An isoleucine in a loop of Caenorhabditis Gem-associated protein 7 was the landmark of the target site. In the starting model, a 119-residue nanobody surrounded it with framework and CDR side chains, while CDR3 also paired with a nearby target strand.

Target sequence: MSSSNEQEEQNRRAVLRARYLSFLQKAANKPATVEMCEKTKVTATIKAFQLSSDHVIVENLSTPIGVLDRAVLRSSDIVKINLENNNS

Starting binder: QVQLQESGGGLVQAGGSLRLSCAASGSSISNYNVGWYRQAPGKEREFVAAIRSSGSTRYRDSVKGRFTISRDNAKNTVYLQMNSLKPEDTAVYYCAAHLVGSTFFRYYWGQGTQVTVSS

Backbone model:
Amino acid sequence: MSSSNEQEEQNRRAVLRARYLSFLQKAANKPATVEMCEKTKVTATIKAFQLSSDHVIVENLSTPIGVLDRAVLRSSDIVKINLENNNS
Amino acid sequence: QVQLQESGGGLVQAGGSLRLSCAASGSSISNYNVGWYRQAPGKEREFVAAIRSSGSTRYRDSVKGRFTISRDNAKNTVYLQMNSLKPEDTAVYYCAAHLVGSTFFRYYWGQGTQVTVSS
Repeated sequence: MSSSNEQEEQNRRAVLRARYLSFLQKAANKPATVEMCEKTKVTATIKAFQLSSDHVIVENLSTPIGVLDRAVLRSSDIVKINLENNNS
Repeated sequence: QVQLQESGGGLVQAGGSLRLSCAASGSSISNYNVGWYRQAPGKEREFVAAIRSSGSTRYRDSVKGRFTISRDNAKNTVYLQMNSLKPEDTAVYYCAAHLVGSTFFRYYWGQGTQVTVSS
């Protein structure tokens, strides 16, 4: 395998990761609907993203079966994040 | 970590009753909020009932008064008693749990049990 092919794949992954991190930074402190694996939806306020672990720190995680004041979500369990649109 | 197995589904006439069980293994269910969801073909999975580790309960409006969720921590099992069943209750029923007091949130799901209510 040539080093140029490996470098191109690494650059592509870095671009996709940077886009994800930019989105999370813009989403900070905003209410969001988070679609998890198994097609379940929860709501929470996104607080922070831990770069080393790909963990998402949230507050007021509301699920149909319980509420958690603070929680850590694994990015691998998240399918989609929808931010609340603010029309004020 | 926790593994969930549903049982007790089947075919029943409208107006009849079924009792579903959600048996847990690998962890004590006493530390979990536990709920039942259902999914009919072509529809999104929807919440049915929940029992928190505290014992407090919550129900979807359309099942209030007909369904009762309960827990037996000694048997490591959560139950859904379903009375006055209607054809619209037909679905695959799943139990789900999340650990209370953990910093990491994750739903744990069973494999489901089919409930079919004939008119």

All structures were computed, and each outcome came from comparing predicted interfaces, with nothing measured. Numbering ran sequentially along each chain, not by an antibody scheme.

That isoleucine, Ile65, touched binder residues Asn33, Tyr37, Phe47, Ala50, His98 and Tyr107. The strand pairing joined the backbones of binder Thr103 and Phe105 to that of target Val72. Each candidate was made from, and compared with, the best design so far, called the parent.

The first candidate carried His98Trp in CDR3. The histidine had hydrogen-bonded to target Thr63 and rested against Ile65, Gly66 and Leu68. By the model's reckoning, the variant was a weaker binder than the parent, and it was dropped. Its placement on the target was uncertain, but the indole may have been too bulky to lie along this loop.

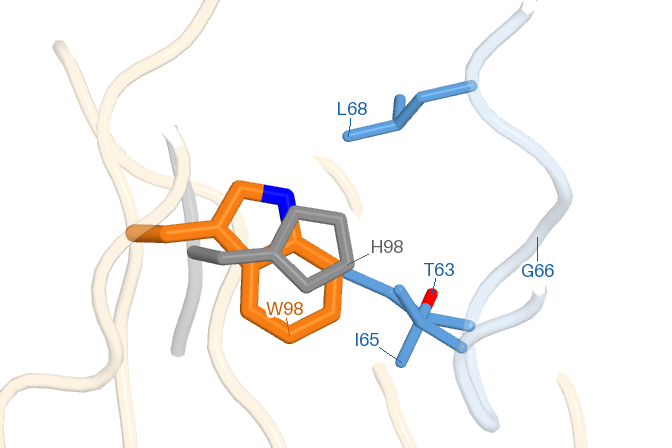
His98Trp, with the old side chain in gray, the new one in orange, and target Thr63, Ile65, Gly66 and Leu68 in blue. Throughout, dashed lines are the polar contacts of just the one model drawn; only those that persist from model to model count as bonds in the text.

Asn33Leu replaced a CDR1 residue that lay against target Ile65. Predicted affinity decreased sharply relative to the parent, which was retained. No reliable complex emerged. Leucine is close to asparagine in size, so the polar amide may have mattered even beside a hydrophobic target residue.

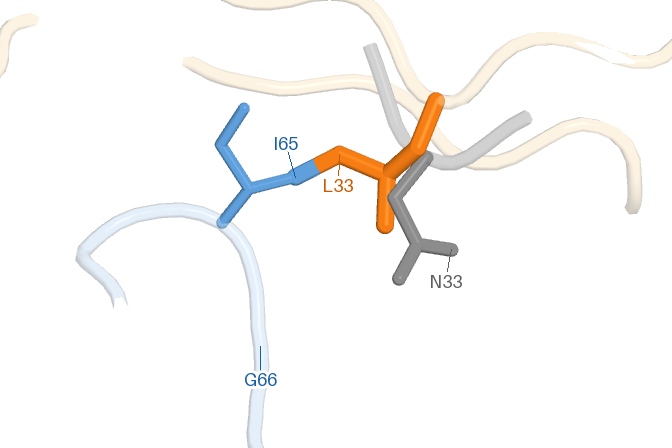
Asn33Leu beside target Ile65 and Gly66.

Tyr107Phe removed the hydroxyl from a CDR3 tyrosine that touched target Thr40, Thr63 and Ile65 and hydrogen-bonded to Thr63. Carrying it, the binder formed a stronger predicted interaction than the parent did, and this candidate became the parent. The ring kept the same neighbours without the hydrogen bond, while binder Trp109 lost its packing against target Glu38. Burying the hydroxyl had perhaps cost more in lost hydration than its bond repaid.

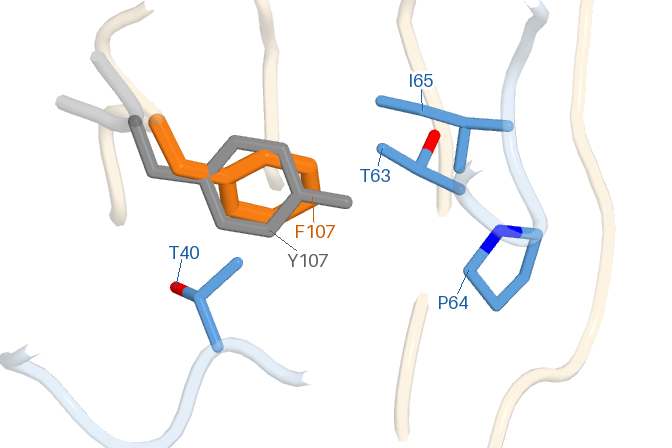
Tyr107Phe among target Thr40, Thr63, Pro64 and Ile65.

Phe105Pro altered the CDR3 residue that covered target Val42, Leu61, Thr63, Leu68 and Leu73 and paired with the Val72 backbone. Relative to the parent, it made a far poorer predicted binder and was discarded. The model could not place it with confidence. Proline lacks both the aromatic ring and a backbone NH, so packing and strand pairing probably suffered together.

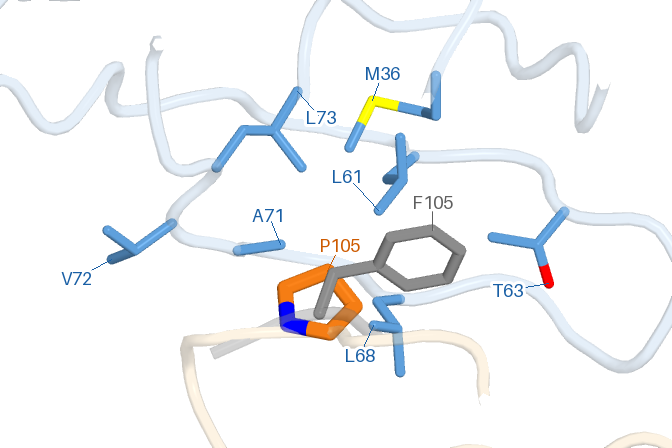
Phe105Pro with target residues including Leu61, Thr63, Val72 and Leu73.

Arg106His changed a CDR3 residue with no consistent target contact in the parent, although it had been near the like-charged target Arg74 at the start. Engineered into the parent, the substitution was predicted to loosen binding greatly, and it was not kept. No dependable pose resulted, and the contacts did not explain the loss.

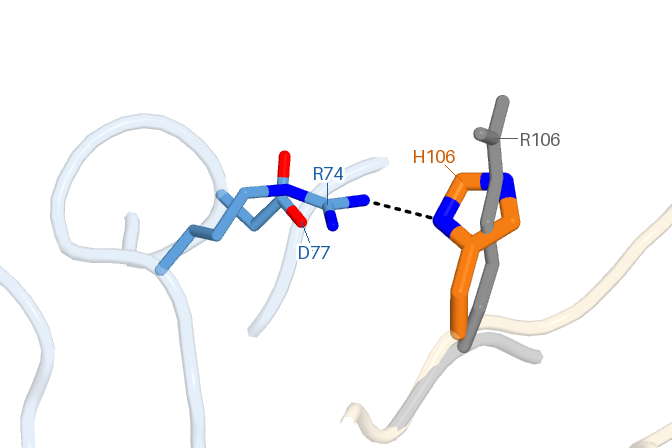
Arg106His near target Arg74 and Asp77.

Ala96Trp and Val100Met came together in CDR3, where the old residues only grazed target Ile65 and Leu68, respectively. The model judged this variant a much weaker binder than the parent, which stayed. Its binding geometry was unresolved. A tryptophan in an alanine's space could have crowded the residues around target Ile65, but neither substitution was tested alone.

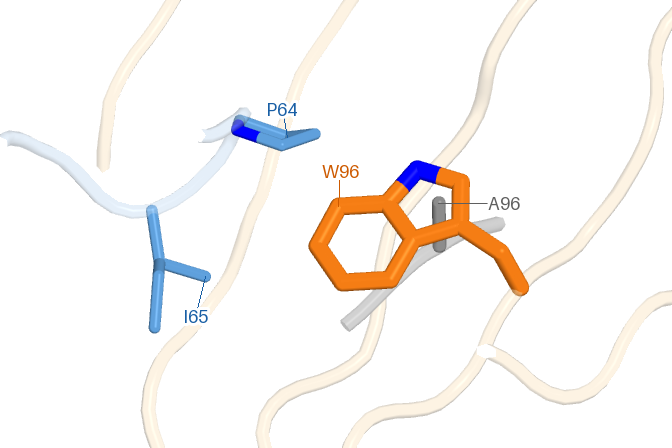
Ala96Trp beside target Pro64 and Ile65.

Val34Lys and Gly35Met changed adjacent CDR1 residues, each in marginal contact with target Ile65. Computed affinity decreased relative to the parent, and the pair was set aside. Lys34 made no stable contact, while Met35 packed against Ile65 and binder Tyr37, Phe47 and Ala50 lost touch with it. Gains elsewhere, including a salt bridge from binder Glu44 to target Lys41 and a hydrogen bond from binder Arg52 to the Ile65 backbone, apparently failed to compensate for the disturbed pocket.

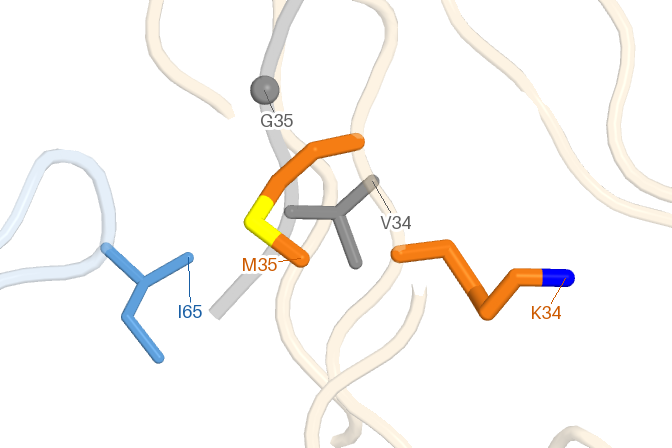
Val34Lys and Gly35Met with target Ile65.

Phe107Ala cut the ring lying on target Thr40, Thr63 and Ile65 back to a methyl group. With it, the binder's modelled interaction was far weaker than the parent's, so phenylalanine stayed. No trustworthy pose was found. Alongside the tyrosine comparison, this suggested that the ring supplied the useful packing here.

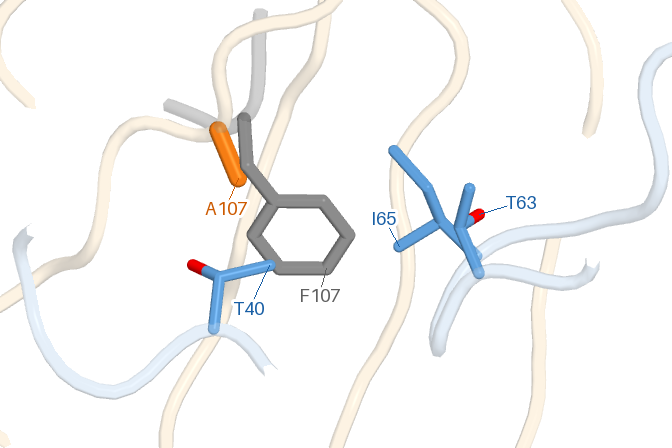
Phe107Ala facing target Thr40, Thr63 and Ile65.

Asn33His was combined with Phe104Tyr. The asparagine had touched target Ile65, and the CDR3 phenylalanine had lain against target His55, Val72 and Arg74. The pair made a much poorer binder than the parent in the prediction and was rejected. The complex was too uncertain to read. The loss echoed Asn33Leu, but it could not be assigned to either position.

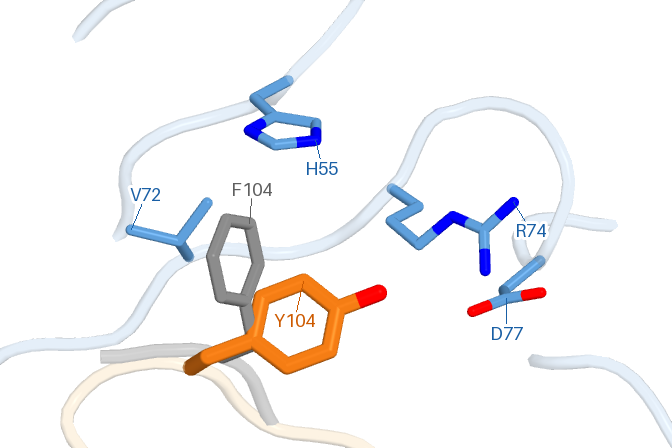
Phe104Tyr with target His55, Val72, Arg74 and Asp77.

His98Met and Leu99Tyr were introduced together in CDR3. The histidine had hydrogen-bonded to target Thr63 and packed against it, Ile65, Gly66 and Leu68, whereas the leucine merely brushed Leu68. Built into the parent, the substitutions tightened predicted binding, and both were carried forward. Met98 gave up the hydrogen bond but extended the packing to target Val67, while Tyr99 stayed peripheral. Binder Asn33 traded packing on Ile65 for a hydrogen bond to its backbone, and binder Phe105 exchanged target Leu68 for Met36. Flexible methionine plausibly followed the surface better than a ring, though its contribution was not isolated.

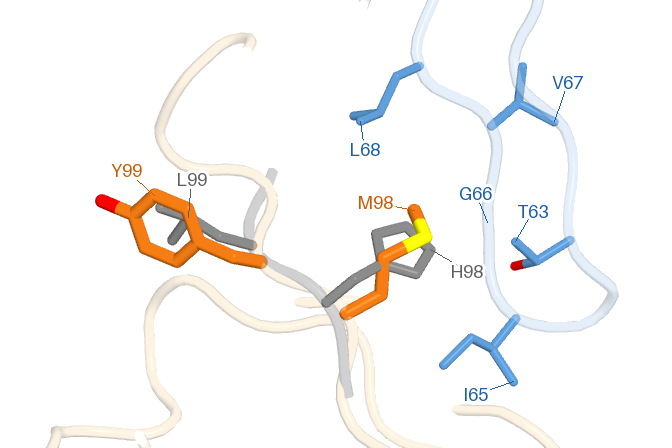
His98Met and Leu99Tyr along target Thr63, Ile65, Gly66, Val67 and Leu68.

Arg58Asn shortened a CDR2 side chain that hydrogen-bonded to the backbone of target Pro64. By the model's estimate, the variant bound more weakly than the parent, and arginine was kept. Asn58 scarcely reached Pro64. Binder Met98 also lost contact with target Thr63, and binder Trp109 swapped a hydrogen bond to the target Glu38 backbone for packing. The cost could have arisen locally or from these wider shifts.

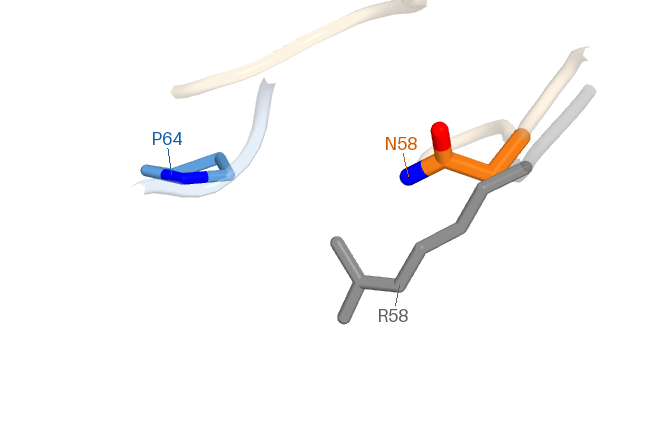
Arg58Asn next to target Pro64.

Met98His came with Phe104Tyr. The methionine had spanned target Thr63 and Ile65 through Leu68, and the phenylalanine had touched target His55 and Val72. Expected affinity fell relative to the parent, so neither was adopted. His98 regained its bond to Thr63 but missed Val67, and binder Asn33 lost its bond to the Ile65 backbone. Tyr104 touched target Val72 and Arg74 but left His55. The result was consistent with a preference for methionine at 98, although the tyrosine may have shared the cost.

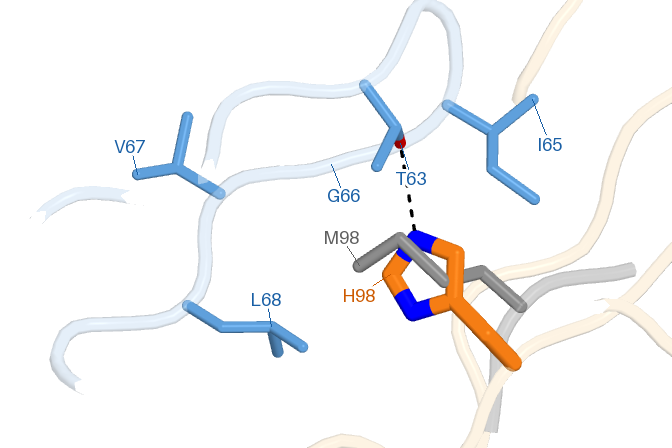
Met98His against target Thr63, Ile65, Gly66, Val67 and Leu68.

Ala50Trp enlarged a small CDR2 residue in contact with target Ile65. Carrying it, the binder formed a far weaker computed interaction than the parent and went no further. Trp50 still touched Ile65, but binder Asn33 lost its hydrogen bond there, and binder Phe107 exchanged target Thr63 for Pro64. The indole probably pushed the target loop out of its seat.

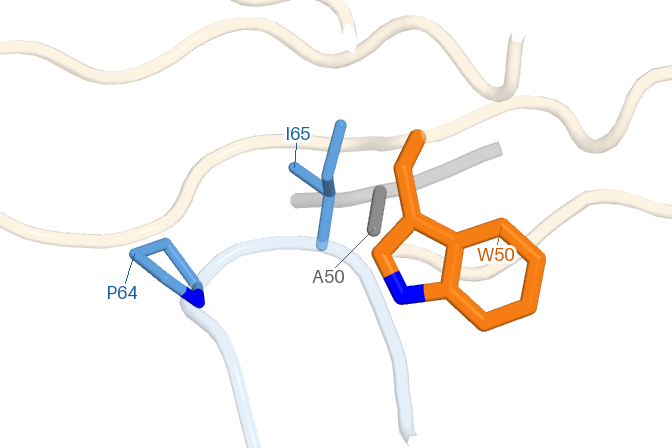
Ala50Trp beside target Pro64 and Ile65.

Arg58Gln was paired with Phe105Tyr. The arginine had bonded to the target Pro64 backbone, and the phenylalanine had covered target Met36, Thr40, Val42, Leu61, Thr63 and Leu73. Relative to the parent, the pair made a far poorer modelled binder and was dropped. Gln58 had no lasting contact. Tyr105 kept the strand pairing but lost Thr40 and Thr63. A hydroxyl likely suited this largely hydrophobic patch badly, though the two effects could not be separated.

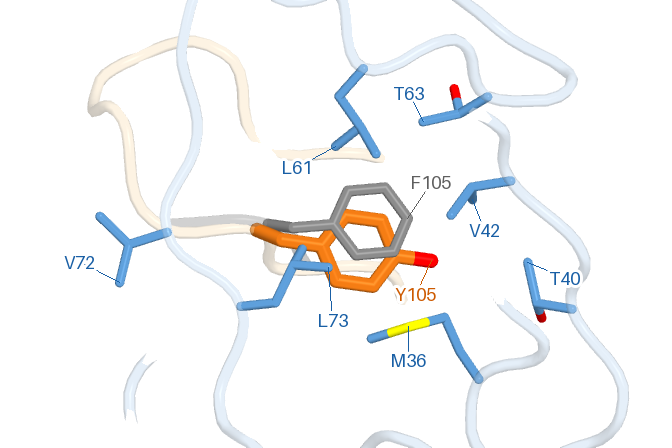
Phe105Tyr over target Met36, Thr40, Val42, Leu61, Thr63, Val72 and Leu73.

Phe105Val put a small, branched side chain in place of the ring on that same patch. Introduced into the parent, it greatly loosened predicted binding and was discarded. Val105 retained the backbone bond to target Val72 but reached only Leu61 and Leu73, and binder Phe47 and Met98 also lost packing. Strand pairing and hydrophobicity seemed insufficient without the volume to cover the patch.

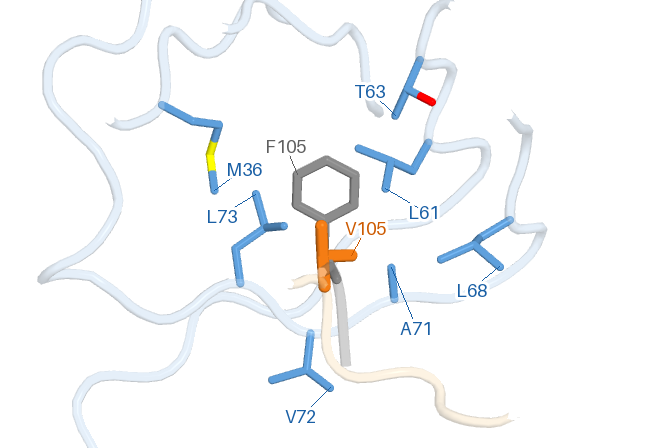
Phe105Val with target residues including Met36, Leu61, Val72 and Leu73.

Phe104Trp enlarged the ring resting on target His55 and Val72. The model rated the variant a weaker binder than the parent, which was retained. Trp104 kept those neighbours and added target Arg74, while binder Trp109 lost its hydrogen bond to the target Glu38 backbone. The larger ring may have shifted the binder at the expense of that distant bond.

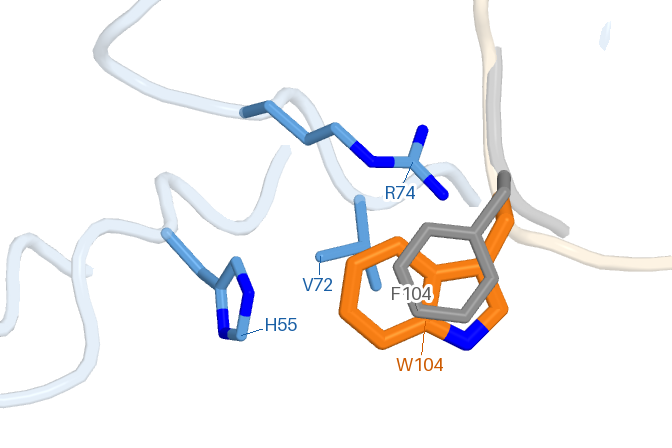
Phe104Trp against target His55, Val72 and Arg74.

Thr103Pro changed a CDR3 residue whose backbone hydrogen-bonded to that of target Val72. Predicted affinity increased relative to the parent, and this candidate replaced it. The bond persisted, presumably through the carbonyl, since proline has no NH to donate. The unchanged contacts did not explain the gain, but proline may have held CDR3 nearer its bound shape.

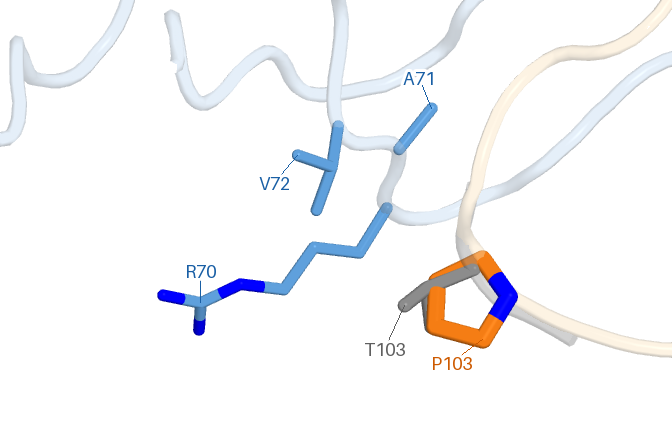
Thr103Pro alongside target Arg70, Ala71 and Val72.

Arg58Val replaced the arginine bonded to the target Pro64 backbone with a short hydrophobic residue. Carrying it, the binder formed a predicted interaction that roughly matched the parent's, and the parent stayed. Val58 only skimmed Pro64. The hydrogen bond therefore appeared dispensable, and its loss alone was an unlikely explanation for the Arg58Asn result.

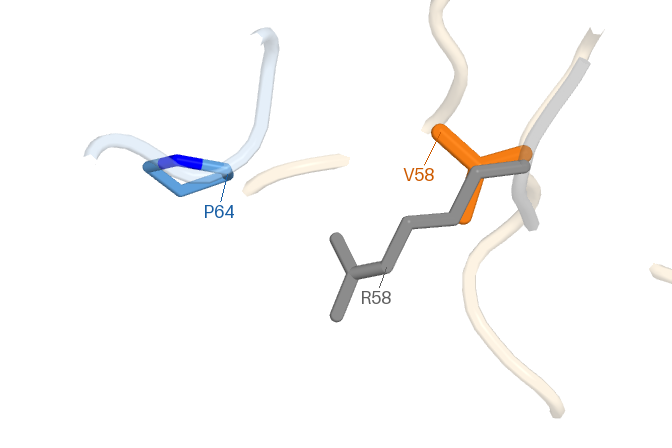
Arg58Val near target Pro64.

The best design overall carried His98Met, Leu99Tyr, Thr103Pro and Tyr107Phe. It was predicted to bind far better than the start, and its interface was modelled with confidence.

Final binder: QVQLQESGGGLVQAGGSLRLSCAASGSSISNYNVGWYRQAPGKEREFVAAIRSSGSTRYRDSVKGRFTISRDNAKNTVYLQMNSLKPEDTAVYYCAAMYVGSPFFRFYWGQGTQVTVSS

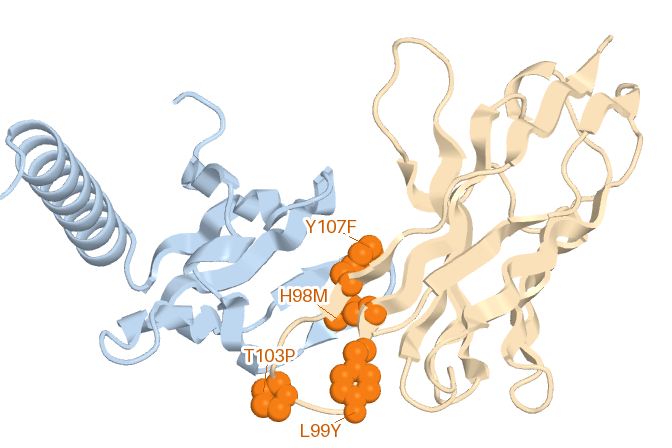
The final complex, with the target in pale blue, the binder in pale orange and side chains that differ from the start as orange spheres.

The predictions favored a binder that enclosed the target's Pro64 and Ile65 loop while pairing with its Val72 strand. Around the loop, that meant aromatic binder residues at 37 and 47, a small alanine at 50, and an asparagine at 33 able to bond to the target backbone. Phenylalanine was preferred at 107, as was flexible methionine at 98, which arrived with Tyr99. Along the strand, the model favored proline at 103, phenylalanine at 104 and especially phenylalanine at 105, spread over the hydrophobic patch. At the rim, binder Glu44 formed a salt bridge with target Lys41, and binder Trp109 hydrogen-bonded to target Glu38 and Thr40. Position 58 accepted arginine or valine better than asparagine.

The predictions disfavored tryptophan at binder positions 50, 98 and 104, leucine at 33, histidine at 106, and removal of the aromatic ring at 105 or 107. The paired enlargements at 34 and 35 and at 96 and 100 also fared poorly. Close nonpolar fit with intact strand pairing appeared to count for more than added bulk or hydrogen bonds to target Thr63.